Biochemist: The target is outer membrane lipoprotein-sorting protein: MKKFIALLFAVTTVFSVAQGQTDPKAKAILAEVSKKYRSYNTIKADFSFGVENKQNNLKQTEKGTLYAKSNSKKYKVTMAERDLISDGKVQWTYLKNEEEVQVGNADNTEDALNPANVFTIFEKGFKYIYNGEKKVGSKVYQMIDLAPLDTKKAYFKIRLSVDKAAKQLASVMIFDKNSSIYTYTITAFTPNAKVPESTFTFNPKSHPGVEIVDLR

The starting minibinder is: MIEELKEKIKEIDIKLMKLQVMILIYFLFVLGDDDDSQEKFSEIIDKFIKYYEEYVELLKELRELKKEEKQ

The two are predicted to dock like this:
């Protein structure tokens, strides 16, 4: 009497079940987008930022433009009432209504912006989930969710849409635990935009009467 | 006082703009193998949300104080 035992080479000991950490497709899509952005010498991106909470009837929207120089720490973000500018060493916060500029070091670790470091974030702080494609008119968007691995964060999900043909980020939605949704929308993108070096500094001579607050 | 509250709102508004820009830049350009930066980005988003909630509460407080001053 022989026990045939399932050792019959039911050798399929492998689970095809996703391990639940990162969807390789979602990660590959985002890596390709950021690689494309970093390949440009400079960029100009027009965006809107919105906050909506339907439970509190909160809806706010503002618009801005980002100028960034690849492979450097140089950027400018301009909005209606505020500009944030860095040449990689100095950071200026220009408060237009107050006629005030605050000057700081760009490498302050808490608030430092470093474009070269920005590209490391998507792999280990989040679980990546590919949610397929969404067609809107003639455009196809790849939908990707990020869930923070630390469940104590104030948000539980980030939803990204990627323009598939352009390989460009189209929108980001951040879902907080208090029912607020924070939305970035990229409304226009200009690769290799012509951006003078003076864009990345603040010149007080161009703003007579500005109060300089040096926090260095 | 109203002036102290206005200064506090200004300070938080500046922190929010810096965090907002950091978040935008991270989402546009994120790629690489710096493991330390990944935890920092998740923390930056968390910090932004917490400051934004404080900002909204301070704006409500300012509105109430101005209402009392007018009366």
């Amino acid at each position: 009497m022989k026990k045939f035992i399932a050792l019959l080479f039911a050798v399929t000991t492998v689970f095809s079940v996703a391990q639940g950490q990162t969807d390789p497709k979602a990660k590959a899509i985002l890596a390709e987008v950021s690689k494309k952005y970093r390949s440009y010498n400079t960029i100009k991106a027009d965006f809107s930022f919105g906050v909506e909470n339907k439970q509190n009837n909160l809806k706010q929207t503002e618009k801005g433009t980002l100028y960034a120089k690849s492979n450097s720490k140089k950027y400018k973000v301009t909005m209606a009432e505020r500009d944030l500018i860095s040449d990689g060493k100095v950071q200026w916060t220009y408060l237009k209504n107050e006629e005030e500029v605050q000057v700081g070091n760009a490498d302050n670790t808490e608030d430092a912006l470093n474009p070269a470091n920005v590209f490391t974030i998507f792999e280990k702080g989040f679980k990546y989930i590919y949610n397929g494609e969404k067609k809107v008119g003639s455009k196809v968007y790849q939908m990707i969710d990020l869930a923070p691995l630390d469940t104590k964060k104030a948000y539980f999900k980030i939803r990204l849409s990627v323009d598939k043909a352009a390989k460009q980020l189209a929108s980001v939605m951040i879902f907080d635990k208090n029912s607020s949704i924070y939305t970035y929308t990229i409304t226009a993108f200009t690769p290799n935009a012509k951006v003078p070096e003076s864009t990345f500094t603040f010149n007080p001579k161009s703003h007579p009467g500005v109060e300089i607050v040096d926090l260095r | 006082m109203i002036e102290e509250l206005k200064e506090k709102i200004k300070e938080i508004d500046i922190k929010l703009m810096k965090l907002q820009v950091m978040i935008l830049i991270y989402f546009l350009f994120v790629l690489g193998d710096d493991d330390d930066s990944q935890e920092k980005f998740s923390e930056i988003i968390d910090k932004f949300i917490k400051y934004y909630e404080e900002y909204v509460e301070l704006l409500k407080e300012l509105r109430e104080l101005k209402k009392e001053e007018k009366q």

All structures and outcomes here are model predictions, untested by experiment.

What would you expect from E53Q? In the binder's second helix, E53 hydrogen-bonds to target N178 and lies near D176.

Structural biologist: Expect stronger binding, probably. Q53 hydrogen-bonds to D176, and the neutral amide likely relieves repulsion between the acids. This candidate becomes the template, the best design so far.

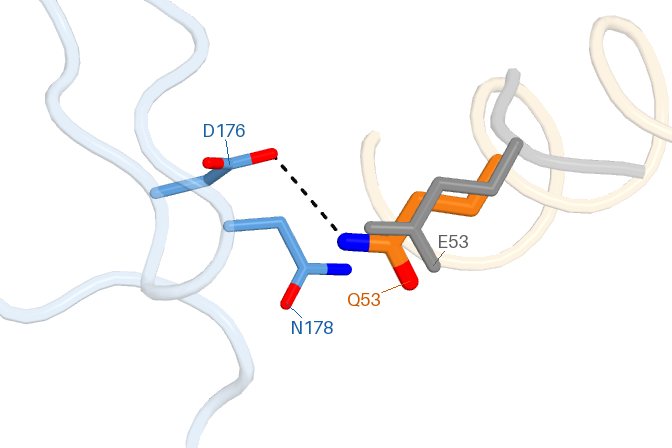
E53Q beside target D176 and N178, with the old side chain gray, the new one orange and target residues blue. These views use one predicted model apiece and draw its polar contacts as dashes; the text counts only contacts that most of the models share.

Biochemist: How does I25L with F29R compare? In the first helix, I25 touches target Y75, while F29 rests against Y37, R38, I43, A68 and S70.

Structural biologist: It probably underperforms the template. L25 adds target L66 and V118, but R29 touches only S70 and F119. Putting a charge in the ring's largely hydrophobic site may be the cost.

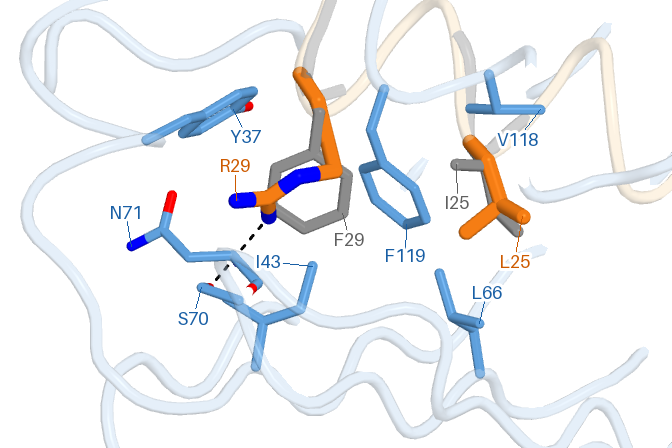
I25L and F29R near target Y37, I43, L66 and S70.

Biochemist: Consider Y51Q with Q53N. Y51 hydrogen-bonds to target E110, and Q53 to D176. Does binding rise, fall or hold?

Structural biologist: It is predicted to fall. Both hydrogen bonds disappear, plausibly because the shorter side chains cannot reach.

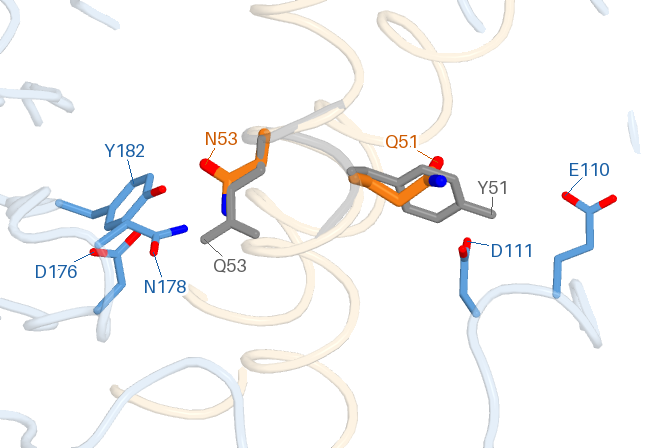
Y51Q and Q53N near target E110 and D176.

Biochemist: What about I45M with Y52L? I45 touches target Y155 and I174; Y52 touches V51 and Y182 and hydrogen-bonds to Q60.

Structural biologist: Expect much weaker binding. M45 adds target I158, while L52 trades V51 and Q60 for F49. The binder shifts and its Q20 loses hydrogen bonds, so the damage may extend beyond either site.

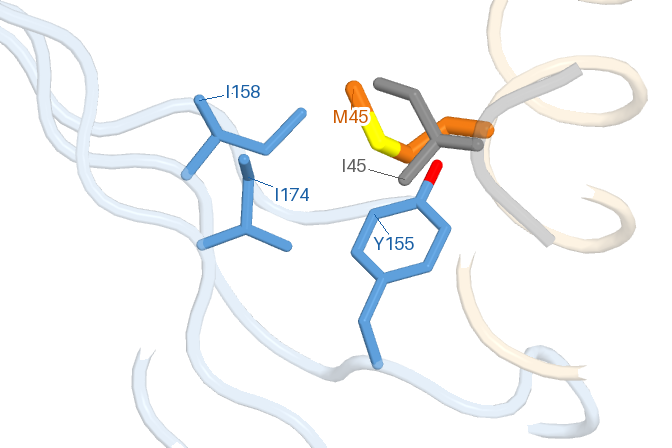
I45M beside target Y155, I158 and I174.

Biochemist: Evaluate F27L with F29L. F27 contacts target I158, L160, L169, V172 and I174; F29 lies by Y37, I43 and A68.

Structural biologist: It likely trails the template. L27 touches target L169, V172 and Y184, while L29 keeps only I43. Lost packing may explain it, though the edits aren't separated.

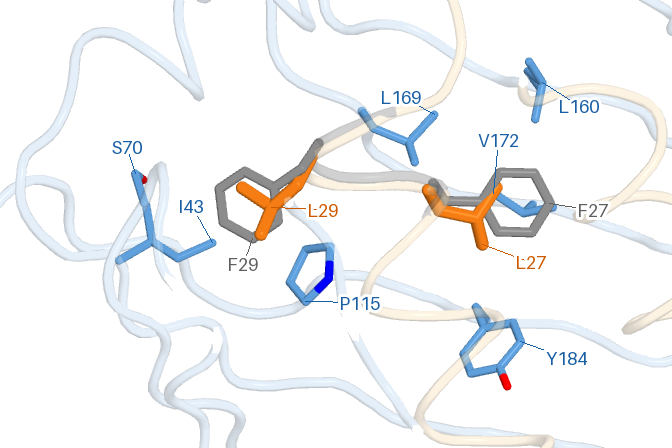
F27L and F29L near target I43, L169, V172 and Y184.

Biochemist: Consider E39R. E39 touches target K124 and forms a salt bridge with K153.

Structural biologist: Predicted binding holds. R39 gives up the bridge and lies against target E123, suggesting that this mixed-charge surface accepts either sign.

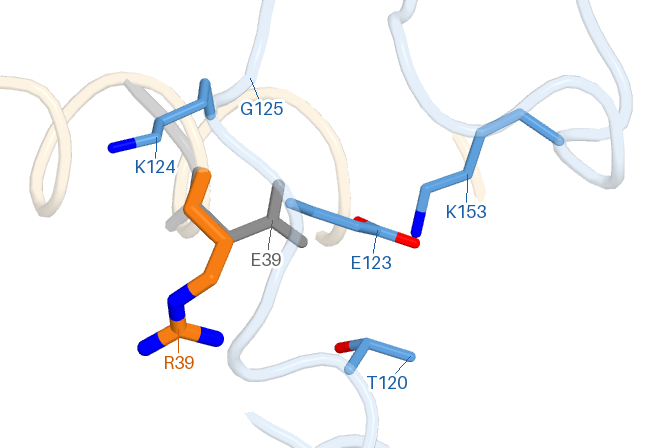
E39R near target E123, K124 and K153.

Biochemist: What would D33E with K40E do? D33, in the binder's loop, pairs with target R38; K40 has no lasting partner.

Structural biologist: Likely weaken binding. E33 keeps the salt bridge and E40 finds no partner. Binder F27 and F29 each lose some packing, but the cause is unclear.

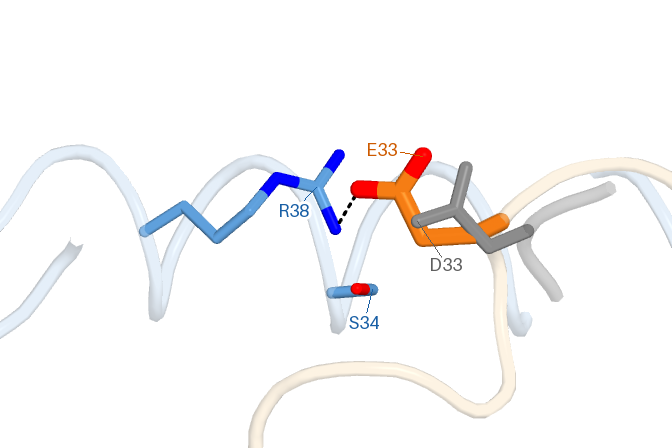
D33E beside target S34 and R38.

Biochemist: Evaluate M17F with K18R. M17 lies on target M79, R82, D83 and L84; K18 touches L84 and hydrogen-bonds to Q91.

Structural biologist: It probably outperforms the template, and replaces it. F17 adds target T93, and R18 hydrogen-bonds to T93 and Q102. A broad ring and a branched hydrogen-bond donor may suit these strands, offsetting hydrogen bonds lost by binder Q20, Y52 and Q53. Neither edit earns sole credit.

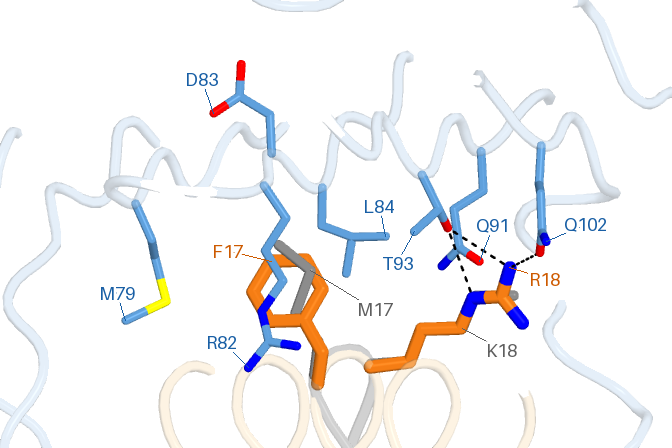
M17F and K18R near target M79, L84, T93 and Q102.

Biochemist: Consider V21L. V21 sits against target Y75, V77 and L84.

Structural biologist: That lowers predicted binding. L21 swaps target Y75 for F47, and binder R18 loses L84. The larger side chain may crowd its surroundings.

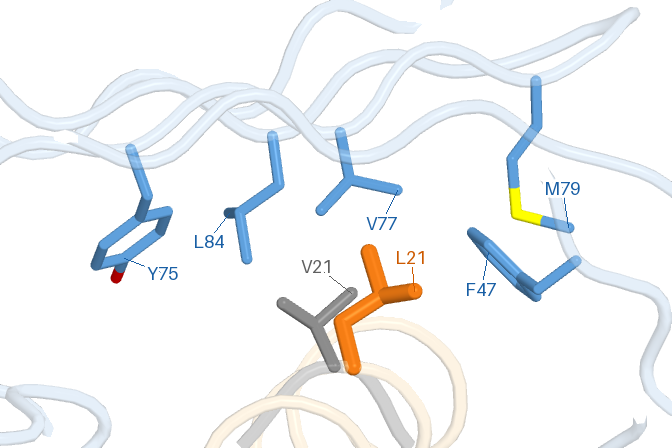
V21L among target F47, Y75, V77 and L84.

Biochemist: What would you expect from L24Y with G32L? L24 contacts target F47, L66 and Y184; G32, in the loop, grazes L30 and Y128.

Structural biologist: Much weaker binding, probably. L32 meets target Y128, but both Y24 and binder Q20 lose interactions with Y184. Tyrosine may be too bulky and polar here, though G32L could contribute.

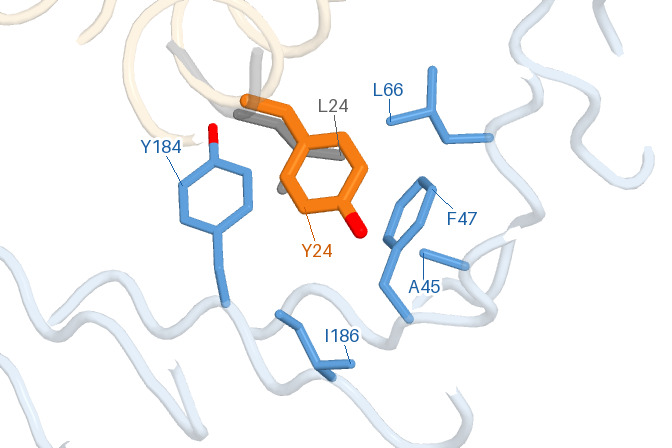
L24Y among target F47, L66 and Y184.

Biochemist: How does D13Y with Y52M compare? D13 forms a salt bridge with target R82; Y52 touches V51, L58 and Y182.

Structural biologist: It probably matches the template, which stays. Y13 packs against target R82 and hydrogen-bonds to it, perhaps substituting for the bridge. M52 retains only Y182.

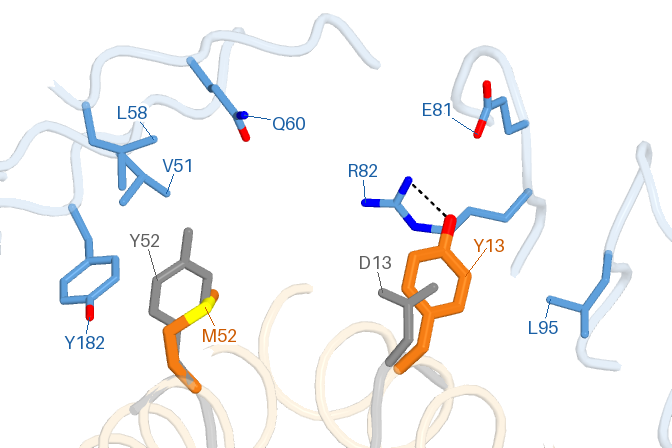
D13Y and Y52M near target R82, V51 and Y182.

Biochemist: Consider F27L with K47S. F27 now contacts target I158, L160, V172 and I174; K47 brushes E110, D111 and A112.

Structural biologist: Predicted binding rises, making this the template. L27 touches target V172 and Y184, and little S47 hydrogen-bonds to the A112 backbone. The earlier F27L candidate may therefore have suffered from F29L, but this gain could come from either edit.

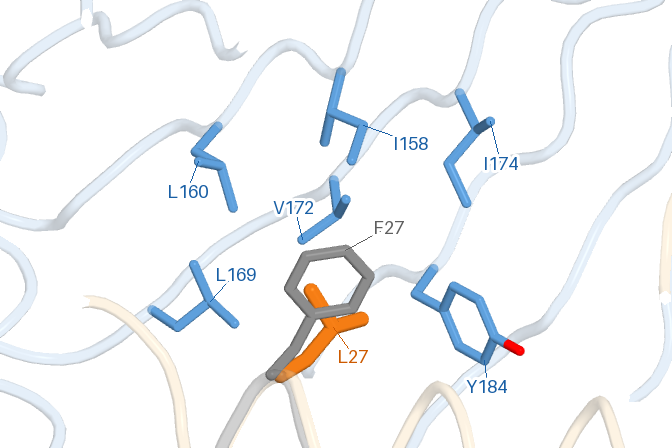
F27L near target I158, L160, V172 and Y184.

Biochemist: What would V30E with G32W do? V30 only grazes target S34, and G32 skims L30 and Y128.

Structural biologist: Expect roughly unchanged binding, so neither is kept. E30 hardly reaches target R38, while W32 spreads over L30, S34, Y128, L146 and L160. Binder L27, F29 and L31 lose contacts, possibly cancelling that gain.

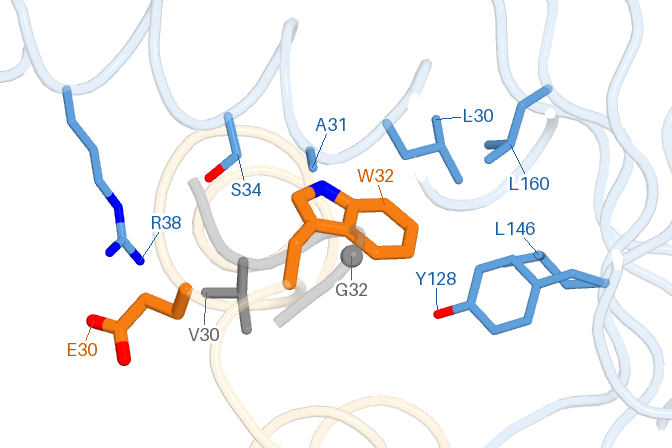
V30E and G32W near target R38, Y128, L146 and L160.

Biochemist: Evaluate L27Y. L27 rests on target V172 and Y184.

Structural biologist: It probably falls far below the template. Y27 trades target Y184 for L169. Phenylalanine fitted here earlier, so the likely trouble is the added hydroxyl in a hydrophobic site.

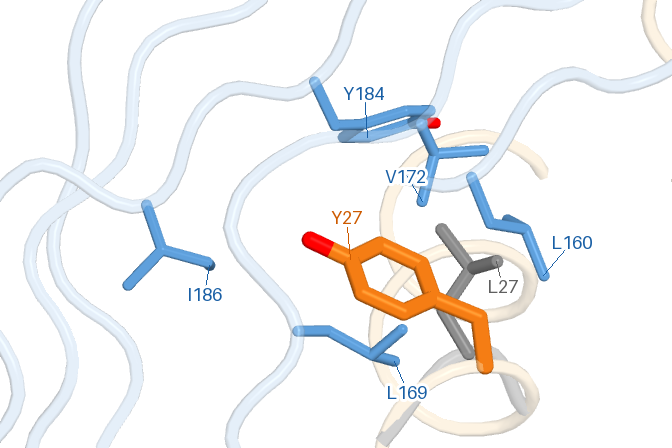
L27Y among target L160, L169, V172 and Y184.

Biochemist: Consider M22K. M22 makes only glancing contact with target Y75.

Structural biologist: Predicted binding drops. K22 gains a salt bridge to target D107 and a hydrogen bond to N108. However, binder S47 loses its hydrogen bond and D36 its bridge to target K124, which may outweigh the gains.

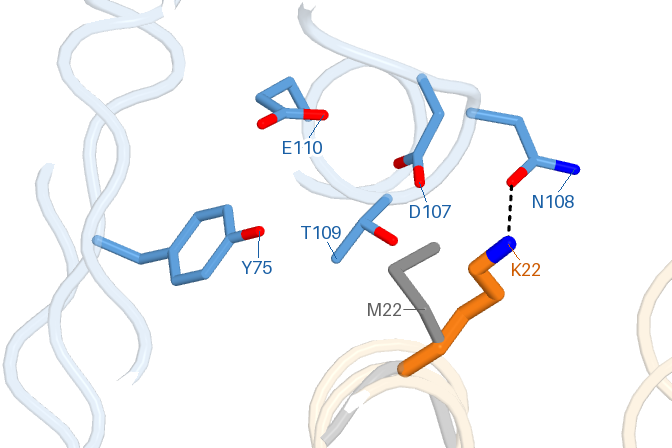
M22K near target Y75, D107 and N108.

Biochemist: What would you expect from I25T? I25 leans on target Y75.

Structural biologist: Weaker binding, likely. T25 loses Y75 and scarcely reaches L66; threonine seems too small and polar for these hydrophobic neighbors.

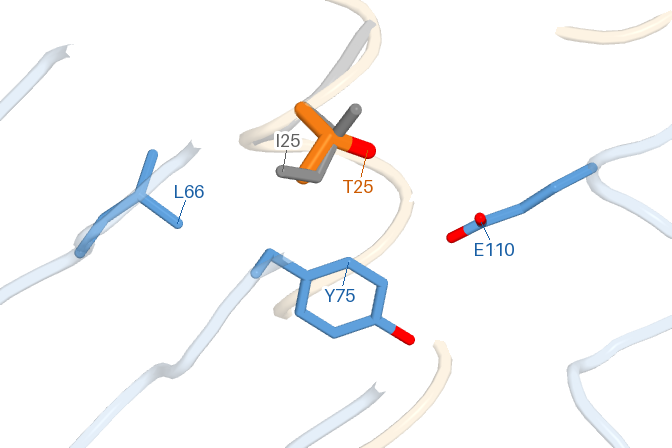
I25T near target L66 and Y75.

Biochemist: How does I49R compare? I49 nestles among target A154, Y155, D176 and Y182.

Structural biologist: It probably underperforms the template by a wide margin. R49 bridges to target D176 but loses Y155, and binder S47 loses its hydrogen bond. The charge pair apparently cannot replace snug nonpolar packing.

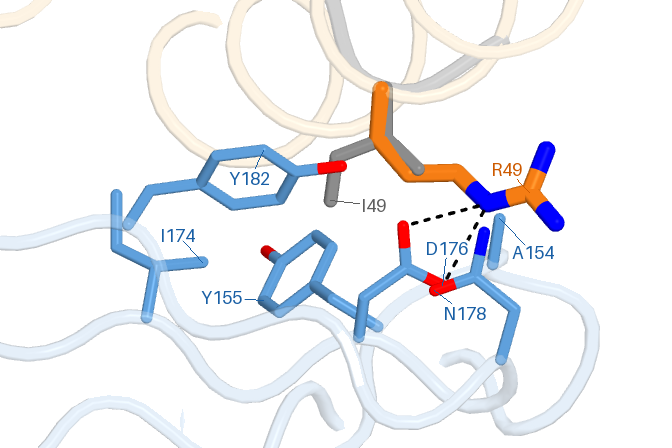
I49R among target A154, Y155, D176 and Y182.

Biochemist: Consider Y52F. Y52 touches target V51 and Y182.

Structural biologist: That preserves predicted binding, and the template stays. F52 keeps both partners and adds L58, so the hydroxyl appears dispensable.

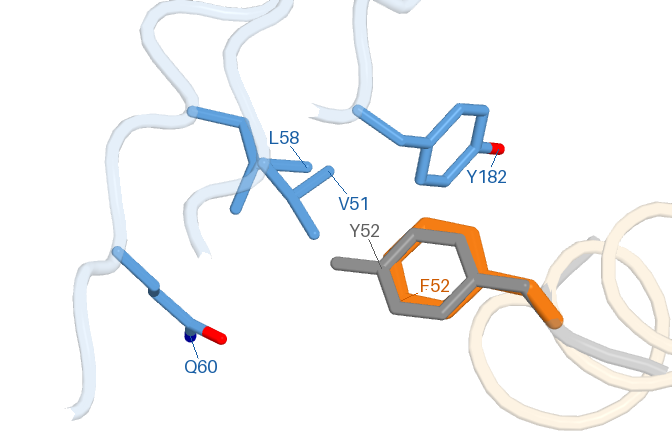
Y52F near target V51, L58 and Y182.

Biochemist: Which design is best overall?

Structural biologist: The one carrying M17F, K18R, F27L, K47S and E53Q, predicted to bind far better than the start: MIEELKEKIKEIDIKLFRLQVMILIYLLFVLGDDDDSQEKFSEIIDSFIKYYQEYVELLKELRELKKEEKQ

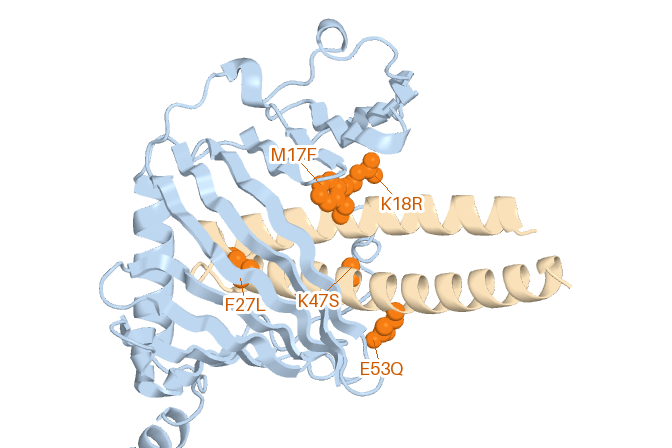
The final complex, with the target pale blue, the binder pale orange and side chains differing from the start as orange spheres.

Biochemist: What does this target want from a binder?

Structural biologist: The predictions favor well-fitted hydrophobic side chains along both helices. On the first, that means F17 by target M79 and L84, compact V21 by V77, L24 by F47, I25 by Y75, L27 by V172 and F29 by Y37. On the second, I45 and I49 cover target Y155, while position 52 accepts either tyrosine or phenylalanine against Y182.

Among polar positions, they favor neutral glutamine at 53 near target D176, R18 reaching T93 and Q102, and S47 by the A112 backbone. Support for F17, R18, L27 and S47 comes only from paired edits. Position 39 tolerates either charge.

They disfavor leucine at 21, threonine at 25, lysine at 22, and especially tyrosine at 27 or arginine at 49. Paired edits also caution against enlarging L24 or removing the ring at 29. In these models, a new salt bridge is a poor trade when it disturbs existing contacts.